The target was a GP-PDE domain-containing protein.

Target sequence: MRLIAHRGNINGSHAQLENDPSYIIAALQKGYDVEVDVWYKNTQWFLGHDKPLFPVSIEFLKTEGLWCHAKNLQALENMLYTNINCFWHQHDYYTLTSSGIIWTYPTRPICKQSIIVCHTLEETVKMSTQNIWGICSDYVEKIENVCRI

Starting antibody Fv, with its heavy chain (HC) and light chain (LC) each numbered sequentially: VH: DVQLQESGPSLVKPSQTLSLTCSVTGDSITNGVWSWIRKFPGNRLEYMGYVVFDGNTGYNPSLKSRISITRDTSKNQYYLDLNSVTTEDTATYYCANYEGFYWGQGTLVTVSA VL: DIVLTQSPATLSVTPGNSVSLSCRASQSINKFLHWYQQKSHESPRLLIKYASTLESGIPSRFRGRGRGTRFRLSINSVETEDFGMYFCQQNLLSIQTFGGGTKLEIK

Structure prediction before any mutation:
């Protein structure tokens, strides 16, 4: 299964580092995929959960292993136009990513094609034994040995 | 095409504020992120910081508390203020877009008594 | 902070010979490394973006390669117009950094 570092976190939430481009690259270097929060405003790309924080190039968003969570409609539209791996998800049980994977809200039913979002270490460990496509979590490093990937 | 031009004084006294203007033509400064960069004697380049169209900024930690970058979208200009200058702030100052594809001509600012 | 270390500091070459300039990053920057040329009394000129992409209008004798922490700029058959300063720059972080530069000078 794929292990996806939520906002670059691998061993717990680090709020000041979340969505920081160098933090994301470090997680990719360790072999994790990474979920990032993406904004497009006034022809400029940014990463950030609650608001645009880190200016980035479109070339950054094309980096292999990124799962780009669009935070505004303009980001979603422009990522689809340029074939970036992206999705739109708020509170619905499911969304389909642009790559055809089922992005799944925490605690909701899962299937083989699911990436499940886990908010806690306990949820992450519980999901690590399931037959699913991937896990998005702040705690992916803690389950790497359990998943034997 | 996008063109940037720096303007401001060429001589500033120590302890004063260095103030520069970047005038942008060929695009609106509401499109993108805009930077200040300086080159010291001896050819060392230092990225100073940026301003986003919404007024948010990022500053080089070595300059924090002394630097302010602002913009005026109605004039299509953005500005550098560097407080409490010393002779070590003598440099050629450039404005540039964040990606570094467009640069101004540069303006030499000398800090001396 | 990401530190970029360029070497050599000065490179003397006879026109027609080929050279290679080095840039090393203190941590991985993937491909987010750019090369600039700066001649006396001019602003920096972008040569190579994203480690290996040649900027429009730049002669094909310039070539960039590298990924992660180690990058090189090559100039095949140096021409007299190529002499000047060469800088690498990273833009992975929002606060960018530059290398210390390599001066390419005539032998």
């Amino acid at each position: 299964m794929r292990l996806i570092a939520h906002r670059g976190n691998i061993n717990g939430s680090h709020a000041q580092l979340e969505n920081d481009p160098s933090y994301i690259i470090a997680a990719l270097q360790k072999g994790y995929d990474v979920e990032v929060d993406v904004w497009y405003k006034n022809t400029q790309w940014f990463l950030g959960h609650d608001k645009p924080l880190f200016p980035v190039s479109i070339e950054f968003l094309k980096t292999e292993g990124l799962w780009c969570h669009a935070k505004n409609l303009q980001a979603l539209e422009n990522m689809l136009y340029t074939n970036i791996n992206c999705f739109w998800h708020q509170h619905d049980y499911y969304t389909l990513t642009s790559s055809g994977i089922i992005w799944t809200y925490p605690t909701r039913p899962i299937c083989k094609q699911s990436i499940i979002v886990c908010h806690t270490l306990e949820e992450t460990v519980k999901m690590s034994t399931q037959n699913i496509w991937g896990i998005c979590s702040d705690y992916v490093e803690k389950i790497e040995n359990v998943c034997r990937i | 095409d996008v063109q940037l031009q720096e303007s401001g004084p060429s001589l500033v006294k120590p302890s004063q504020t260095l103030s520069l203007t970047c005038s942008v033509t060929g695009d609106s400064i509401t499109n993108g992120v805009w930077s200040w960069i300086r080159k010291f004697p001896g050819n060392r380049l230092e990225y100073m910081g940026y301003v986003v169209f919404d007024g948010n900024t990022g500053y080089n930690p070595s300059l924090k508390s002394r630097i302010s970058i602002t913009r005026d979208t109605s004039k299509n200009q953005y500005y550098l203020d560097l407080n409490s200058v010393t002779t070590e702030d003598t440099a050629t100052y450039y404005c540039a877009n964040y990606e570094g594809f467009y640069w101004g001509q540069g303006t030499l600012v000398t800090v001396s008594a | 902070d990401i530190v970029l270390t360029q070497s050599p500091a000065t490179l003397s070459v006879t026109p027609g010979n080929s050279v290679s300039l080095s840039c090393r990053a203190s941590q991985s920057i993937n491909k987010f490394l750019h090369w600039y040329q700066q001649k006396s009394h001019e602003s920096p000129r972008l040569l190579i973006k994203y480690a290996s992409t040649l900027e429009s209008g730049i002669p094909s004798r310039f070539r960039g390669r590298g990924r992660g922490t180690r990058f090189r700029l090559s100039i095949n058959s140096v021409e007299t117009e190529d002499f000047g300063m060469y800088f690498c720059q990273q833009n992975l972080l929002s606060i960018q950094t530059f290398g210390g530069g390599t001066k390419l000078e005539i032998k």

All structures and effects on binding were predicted by a model, and none was measured.

The first mutant, HC F53R with HC Y98F, was flagged for a predicted loss of affinity. In CDR-H2, HC F53 had packed against target K41, N42 and F46. Arginine hydrogen-bonded to N42 but left the other two, and neighbouring HC T30 and V33 also lost contacts. HC F98 still met target P55, so the missing ring at HC 53 seemed the likelier cause.

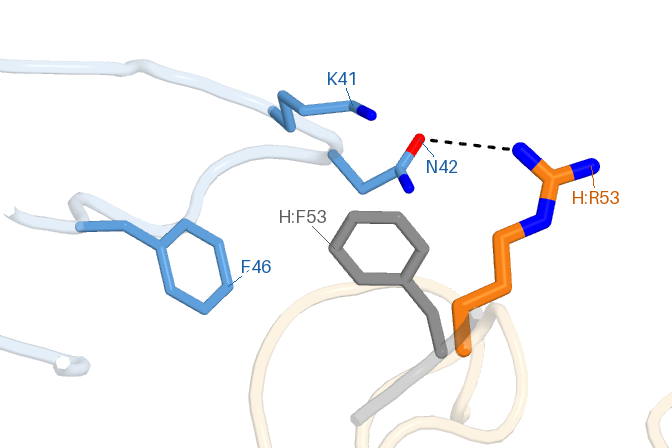
HC F53R beside target K41, N42 and F46, with the old side chain gray, the new one orange and target residues blue. Dashes in these pictures mark polar contacts in a single prediction; the text follows the consensus of the predictions, so the two can differ.

LC Y50Q with LC L92N was predicted to destabilize the complex greatly, leaving no reliable pose. LC Y50 had rested on target S57 and E59, while LC L92 in CDR-L3 lay against the helical residues P21, S22, I25 and F60. Polar amides were probably poor substitutes, especially on that largely hydrophobic patch.

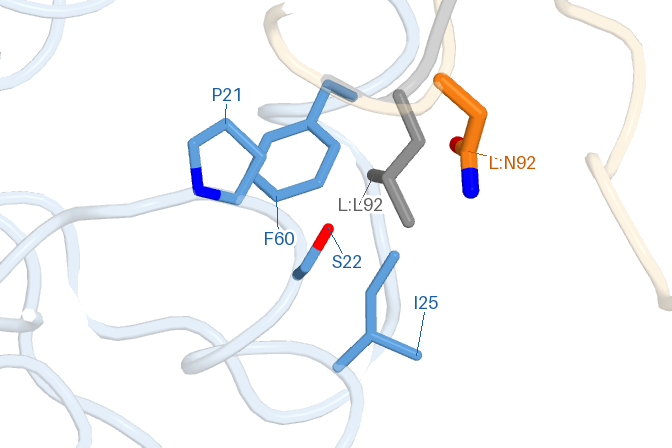
LC L92N with target P21, S22, I25 and F60.

HC G32T with LC K31H was strongly affinity-reducing in the model, which could not place the antibody with confidence. HC G32 had only grazed target N42 and Q44, whereas LC K31 formed a salt bridge with target E59. Mostly uncharged histidine would weaken that pairing, and a branched threonine might strain CDR-H1.

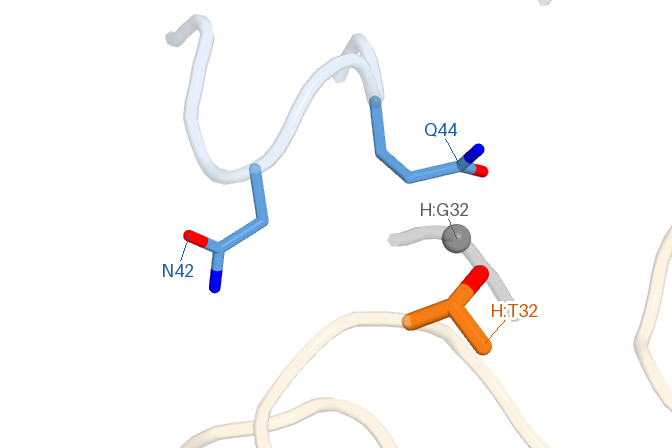
HC G32T near target N42 and Q44.

Against the current lead, HC Y50S with LC S28G was computed to be sharply negative for binding. No dependable pose emerged. Serine presumably could not cover target P55 as the HC Y50 ring had, and glycine lacked the hydroxyl that suited LC S28 to hydrogen bonding with target Q29.

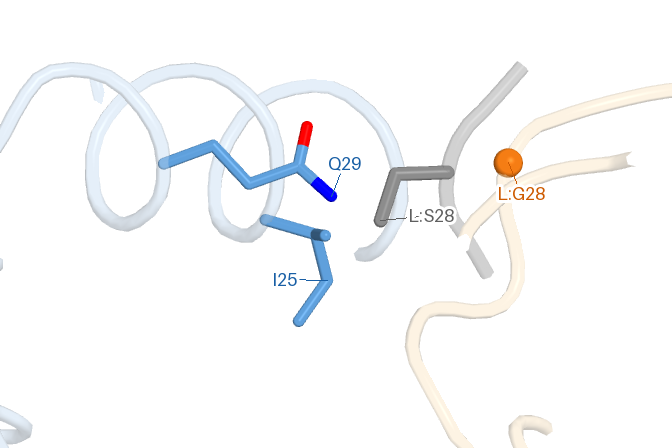
LC S28G near target I25 and Q29.

According to the model, HC V33Q with LC L92K likely diminished binding severely, and the arrangement of the complex became uncertain. HC V33 had packed on the target's strands at Q44, F46 and P55. Both changes put long polar side chains where compact hydrophobic ones had sat, and lysine may have carried a costly charge toward target I25 and F60.

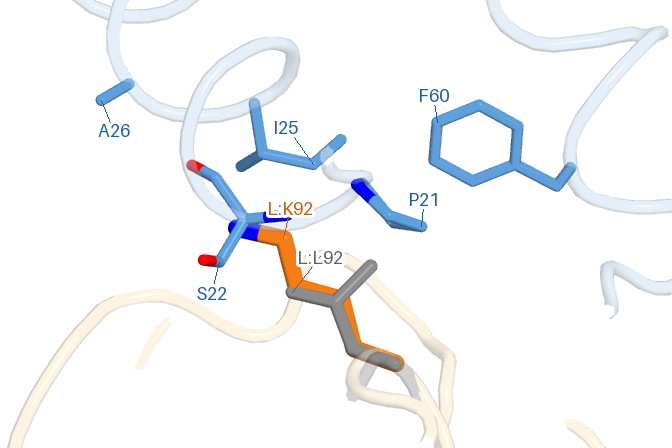
LC L92K, laid onto the earlier design's pose, with target P21, S22, I25 and F60.

LC Y50W with LC L92F was flagged for a large predicted affinity loss, again without a trustworthy pose. These changes preserved aromatic or hydrophobic character but added bulk. Tryptophan may have crowded target S57 and E59, or a flat phenyl ring may have fitted poorly where leucine had nestled against target I25 and F60.

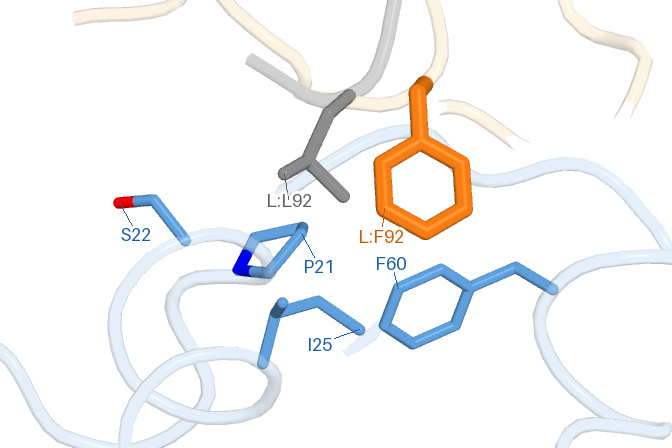
LC L92F with target P21, S22, I25 and F60.

HC F53Y with LC F32V was predicted to stabilize the complex, and this mutant became the current lead. HC Y53 kept a ring on target K41 and F46, and touched P52 in place of N42. In CDR-L1, the smaller LC V32 retained target E59 but gave up F60.

Contacts also shifted elsewhere. LC N30 gained a hydrogen bond to target T63, LC S94 bonded to the backbone of target P55, and LC L93 took over target P21 from LC L92. The LC K31 salt bridge and the backbone hydrogen bond between HC T30 and target N42 disappeared. The gain may have reflected this broader resettling, and neither change could be credited alone.

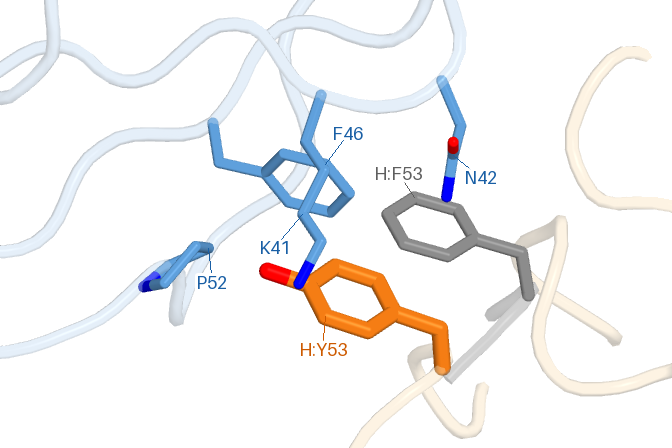
HC F53Y with target K41, N42, F46 and P52.

HC Y53R with LC L93W proved strongly affinity-reducing in the prediction, which yielded no convincing pose. Arginine again removed the ring that lay against target K41 and F46. Tryptophan was perhaps too large for the place LC L93 had occupied beside target P21 and S22.

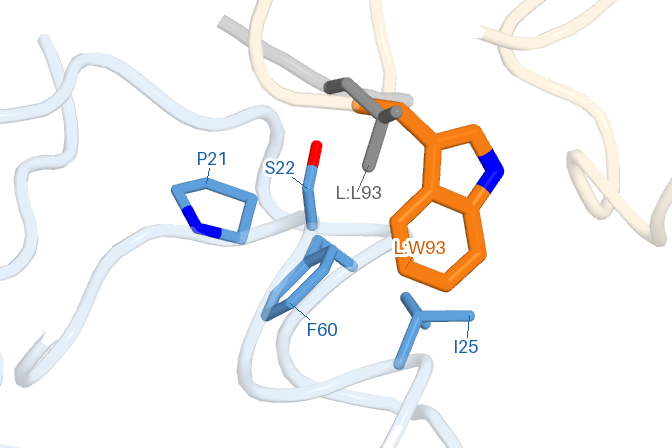
LC L93W, laid onto the earlier design's pose, with target P21 and S22.

Compared with the current lead, LC Q27V with LC K31H was computed to be negative for binding. LC 27 remained marginal, brushing target Q29 but no longer I25. LC H31 packed on target E59 as lysine had in this lead, and HC E99 even gained a hydrogen bond to target Q44. The contacts did not explain the decline, although less positive charge near E59 may have contributed.

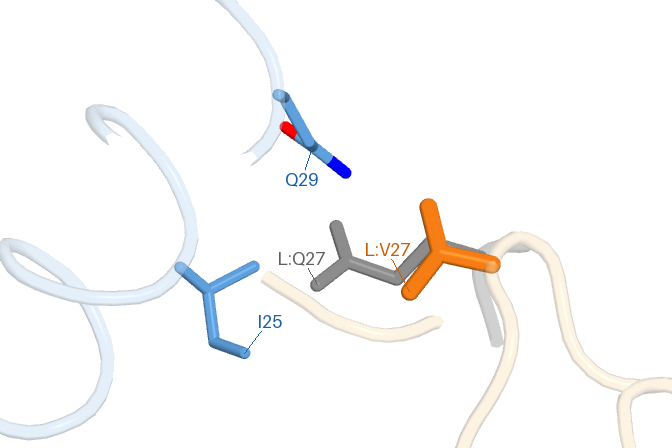
LC Q27V near target I25 and Q29.

The model suggested that HC Y50S with HC Y98S greatly diminished binding, and it settled on no credible pose. These tyrosines, from CDR-H2 and CDR-H3, had both packed on target P55. Aromatic faces pair well with a proline ring, and two small serines probably left it uncovered.

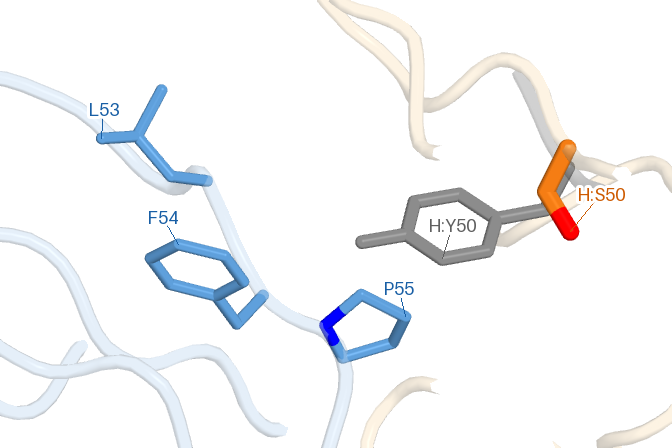
HC Y50S, laid onto the earlier design's pose, with target L53, F54 and P55.

LC V32F with LC L93A was flagged for a large predicted affinity gain and became the current lead, with HC F53Y carried along. The restored LC F32 reached target F60 again as well as E59. LC A93 withdrew from target P21 and only skimmed S22.

Across the interface, HC T30 recovered its backbone hydrogen bond to target N42, and HC N31 gained backbone hydrogen bonds to target T43 and Q44. The contacts with target P52, T63 and the P55 backbone lapsed. Trimming LC 93 may have let the antibody seat better while LC F32 restored hydrophobic packing, but the two effects were not separated.

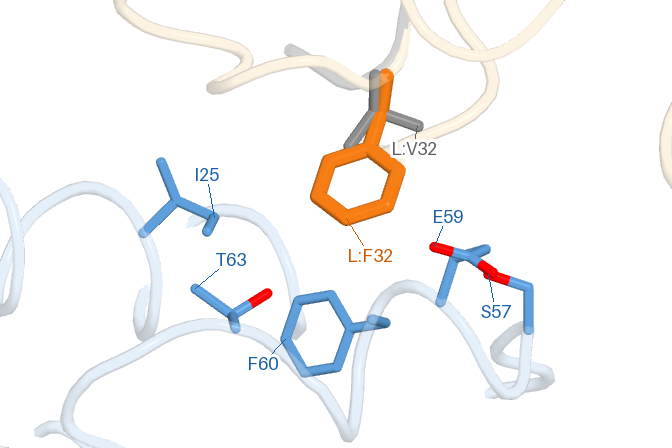
LC V32F with target E59 and F60, the earlier binder laid onto this mutant's pose.

HC Y53F with LC S94I was predicted to leave the complex about as stable as before, so the current lead was kept. HC F53 held target K41, N42 and F46 and added Q44. LC I94 packed on target P21 and F54, where serine had only grazed F54 and P55. Unless the changes offset each other, the tyrosine hydroxyl was dispensable and the extra packing brought little.

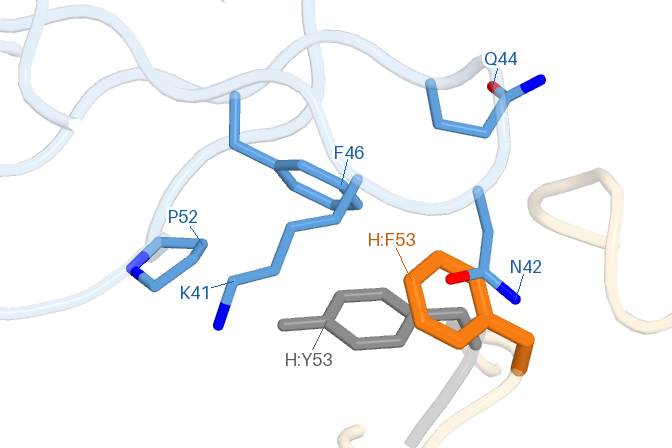
HC Y53F with target K41, N42, Q44 and F46.

HC Y53F with LC Y50H was affinity-reducing in the model. Both positions kept their partners, HC 53 on target K41, N42 and F46 and LC 50 on target E59, so the contacts offered no explanation. Because HC Y53F had just appeared tolerated, suspicion fell on the smaller, more polar histidine in CDR-L2.

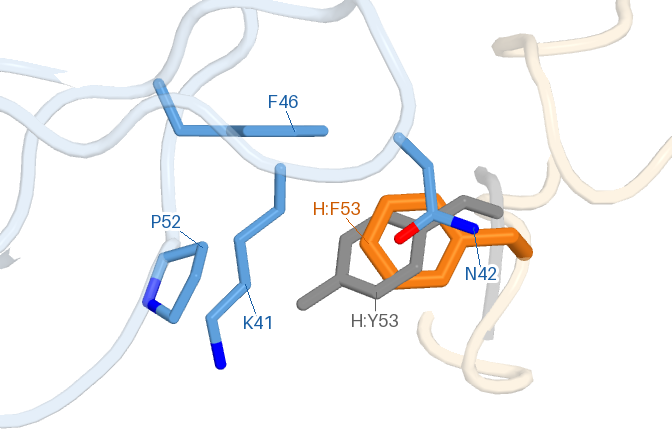
HC Y53F with target K41, N42, F46 and P52.

Relative to the current lead, HC Y50H with HC Y53T was computed to be strongly negative for binding. HC H50 scarcely reached target P55, and HC T53 kept N42 but lost K41 and F46. The HC N31 backbone bonds and the packing of LC S28 on target Q29 also vanished, though LC Y50 picked up target S57. Shrinking both CDR-H2 side chains apparently loosened the hold on the target's strands.

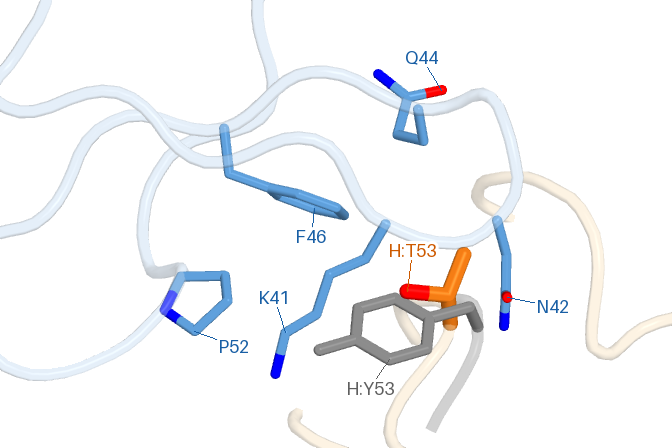
HC Y53T with target K41, N42 and F46.

By the model's account, HC T30R with HC Y98K likely diminished binding. HC R30 lost the backbone hydrogen bond to target N42. HC K98 still touched target P55, but HC V33 slipped off target F46. A flexible lysine may have supported this region less well than a ring, and both changes added positive charge on the side facing target K41.

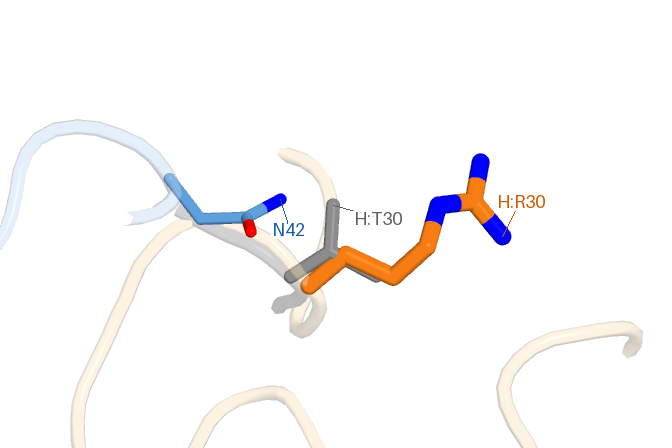
HC T30R near target N42.

LC I29S with LC Y50F was flagged for a predicted affinity loss. LC F50 kept target E59 and added S57. LC I29 had hardly touched target I25, yet with serine that contact faded and adjacent LC S28 lost both its hydrogen bond and its packing with target Q29. Isoleucine probably helped hold CDR-L1 in shape, although a cost from removing the tyrosine hydroxyl could not be excluded.

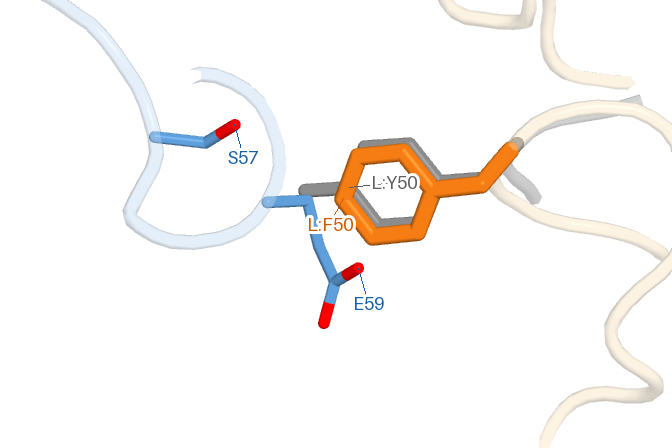
LC Y50F with target S57 and E59.

HC T30L with LC S94G was predicted to leave the stability of the complex essentially unchanged, and the current lead stayed. HC L30 gave up the backbone hydrogen bond to target N42, and LC G94 made no consistent contact. That bond thus seemed expendable, so its loss alone was unlikely to explain the result for the mutant carrying HC T30R.

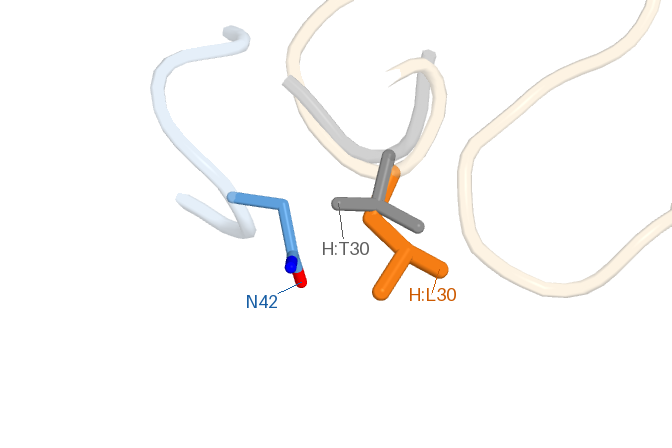
HC T30L near target N42.

The best design overall was the eleventh mutant, which differed from the start only by HC F53Y and LC L93A. It had a confidently modelled interface and was predicted to bind far better than the starting antibody.

Final sequence: VH: DVQLQESGPSLVKPSQTLSLTCSVTGDSITNGVWSWIRKFPGNRLEYMGYVVYDGNTGYNPSLKSRISITRDTSKNQYYLDLNSVTTEDTATYYCANYEGFYWGQGTLVTVSA VL: DIVLTQSPATLSVTPGNSVSLSCRASQSINKFLHWYQQKSHESPRLLIKYASTLESGIPSRFRGRGRGTRFRLSINSVETEDFGMYFCQQNLASIQTFGGGTKLEIK

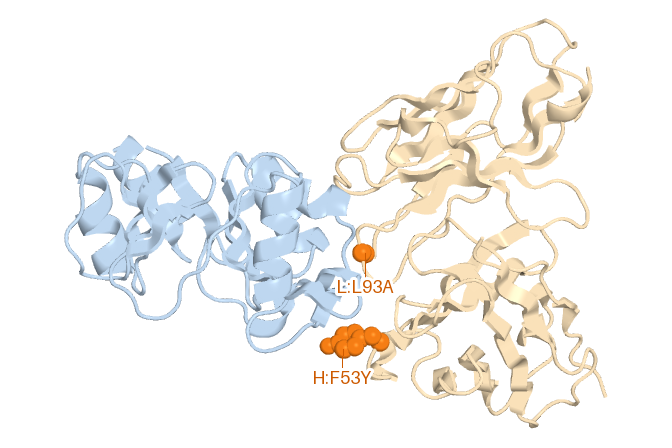
The final complex, with the target pale blue, the binder pale orange and side chains differing from the start as orange spheres.

The predictions favored a binder that covered two target surfaces, though every mutant paired two changes and so each preference remained an inference. On the strands, target K41 and F46 called for an aromatic ring at HC 53, either tyrosine or phenylalanine, with HC V33 and V52 also packing on F46. Target P55 was best served by tyrosines at HC 50 and 98, while HC N31 made backbone hydrogen bonds to target T43 and Q44.

On the helices, the model favored leucine at LC 92 against target P21, S22, I25 and F60, beside a small alanine at LC 93. Target E59 was met by a salt bridge from LC K31 and by the rings of LC F32 and Y50, with F32 also reaching target F60. LC S28 hydrogen-bonded to target Q29, probably supported by LC I29. HC 30 and LC 94 appeared more tolerant.

The predictions argued against arginine or threonine at HC 53, smaller residues around target P55, polar or bulkier replacements for LC L92, tryptophan at LC 93, and the substitutions tried for LC K31 and Y50.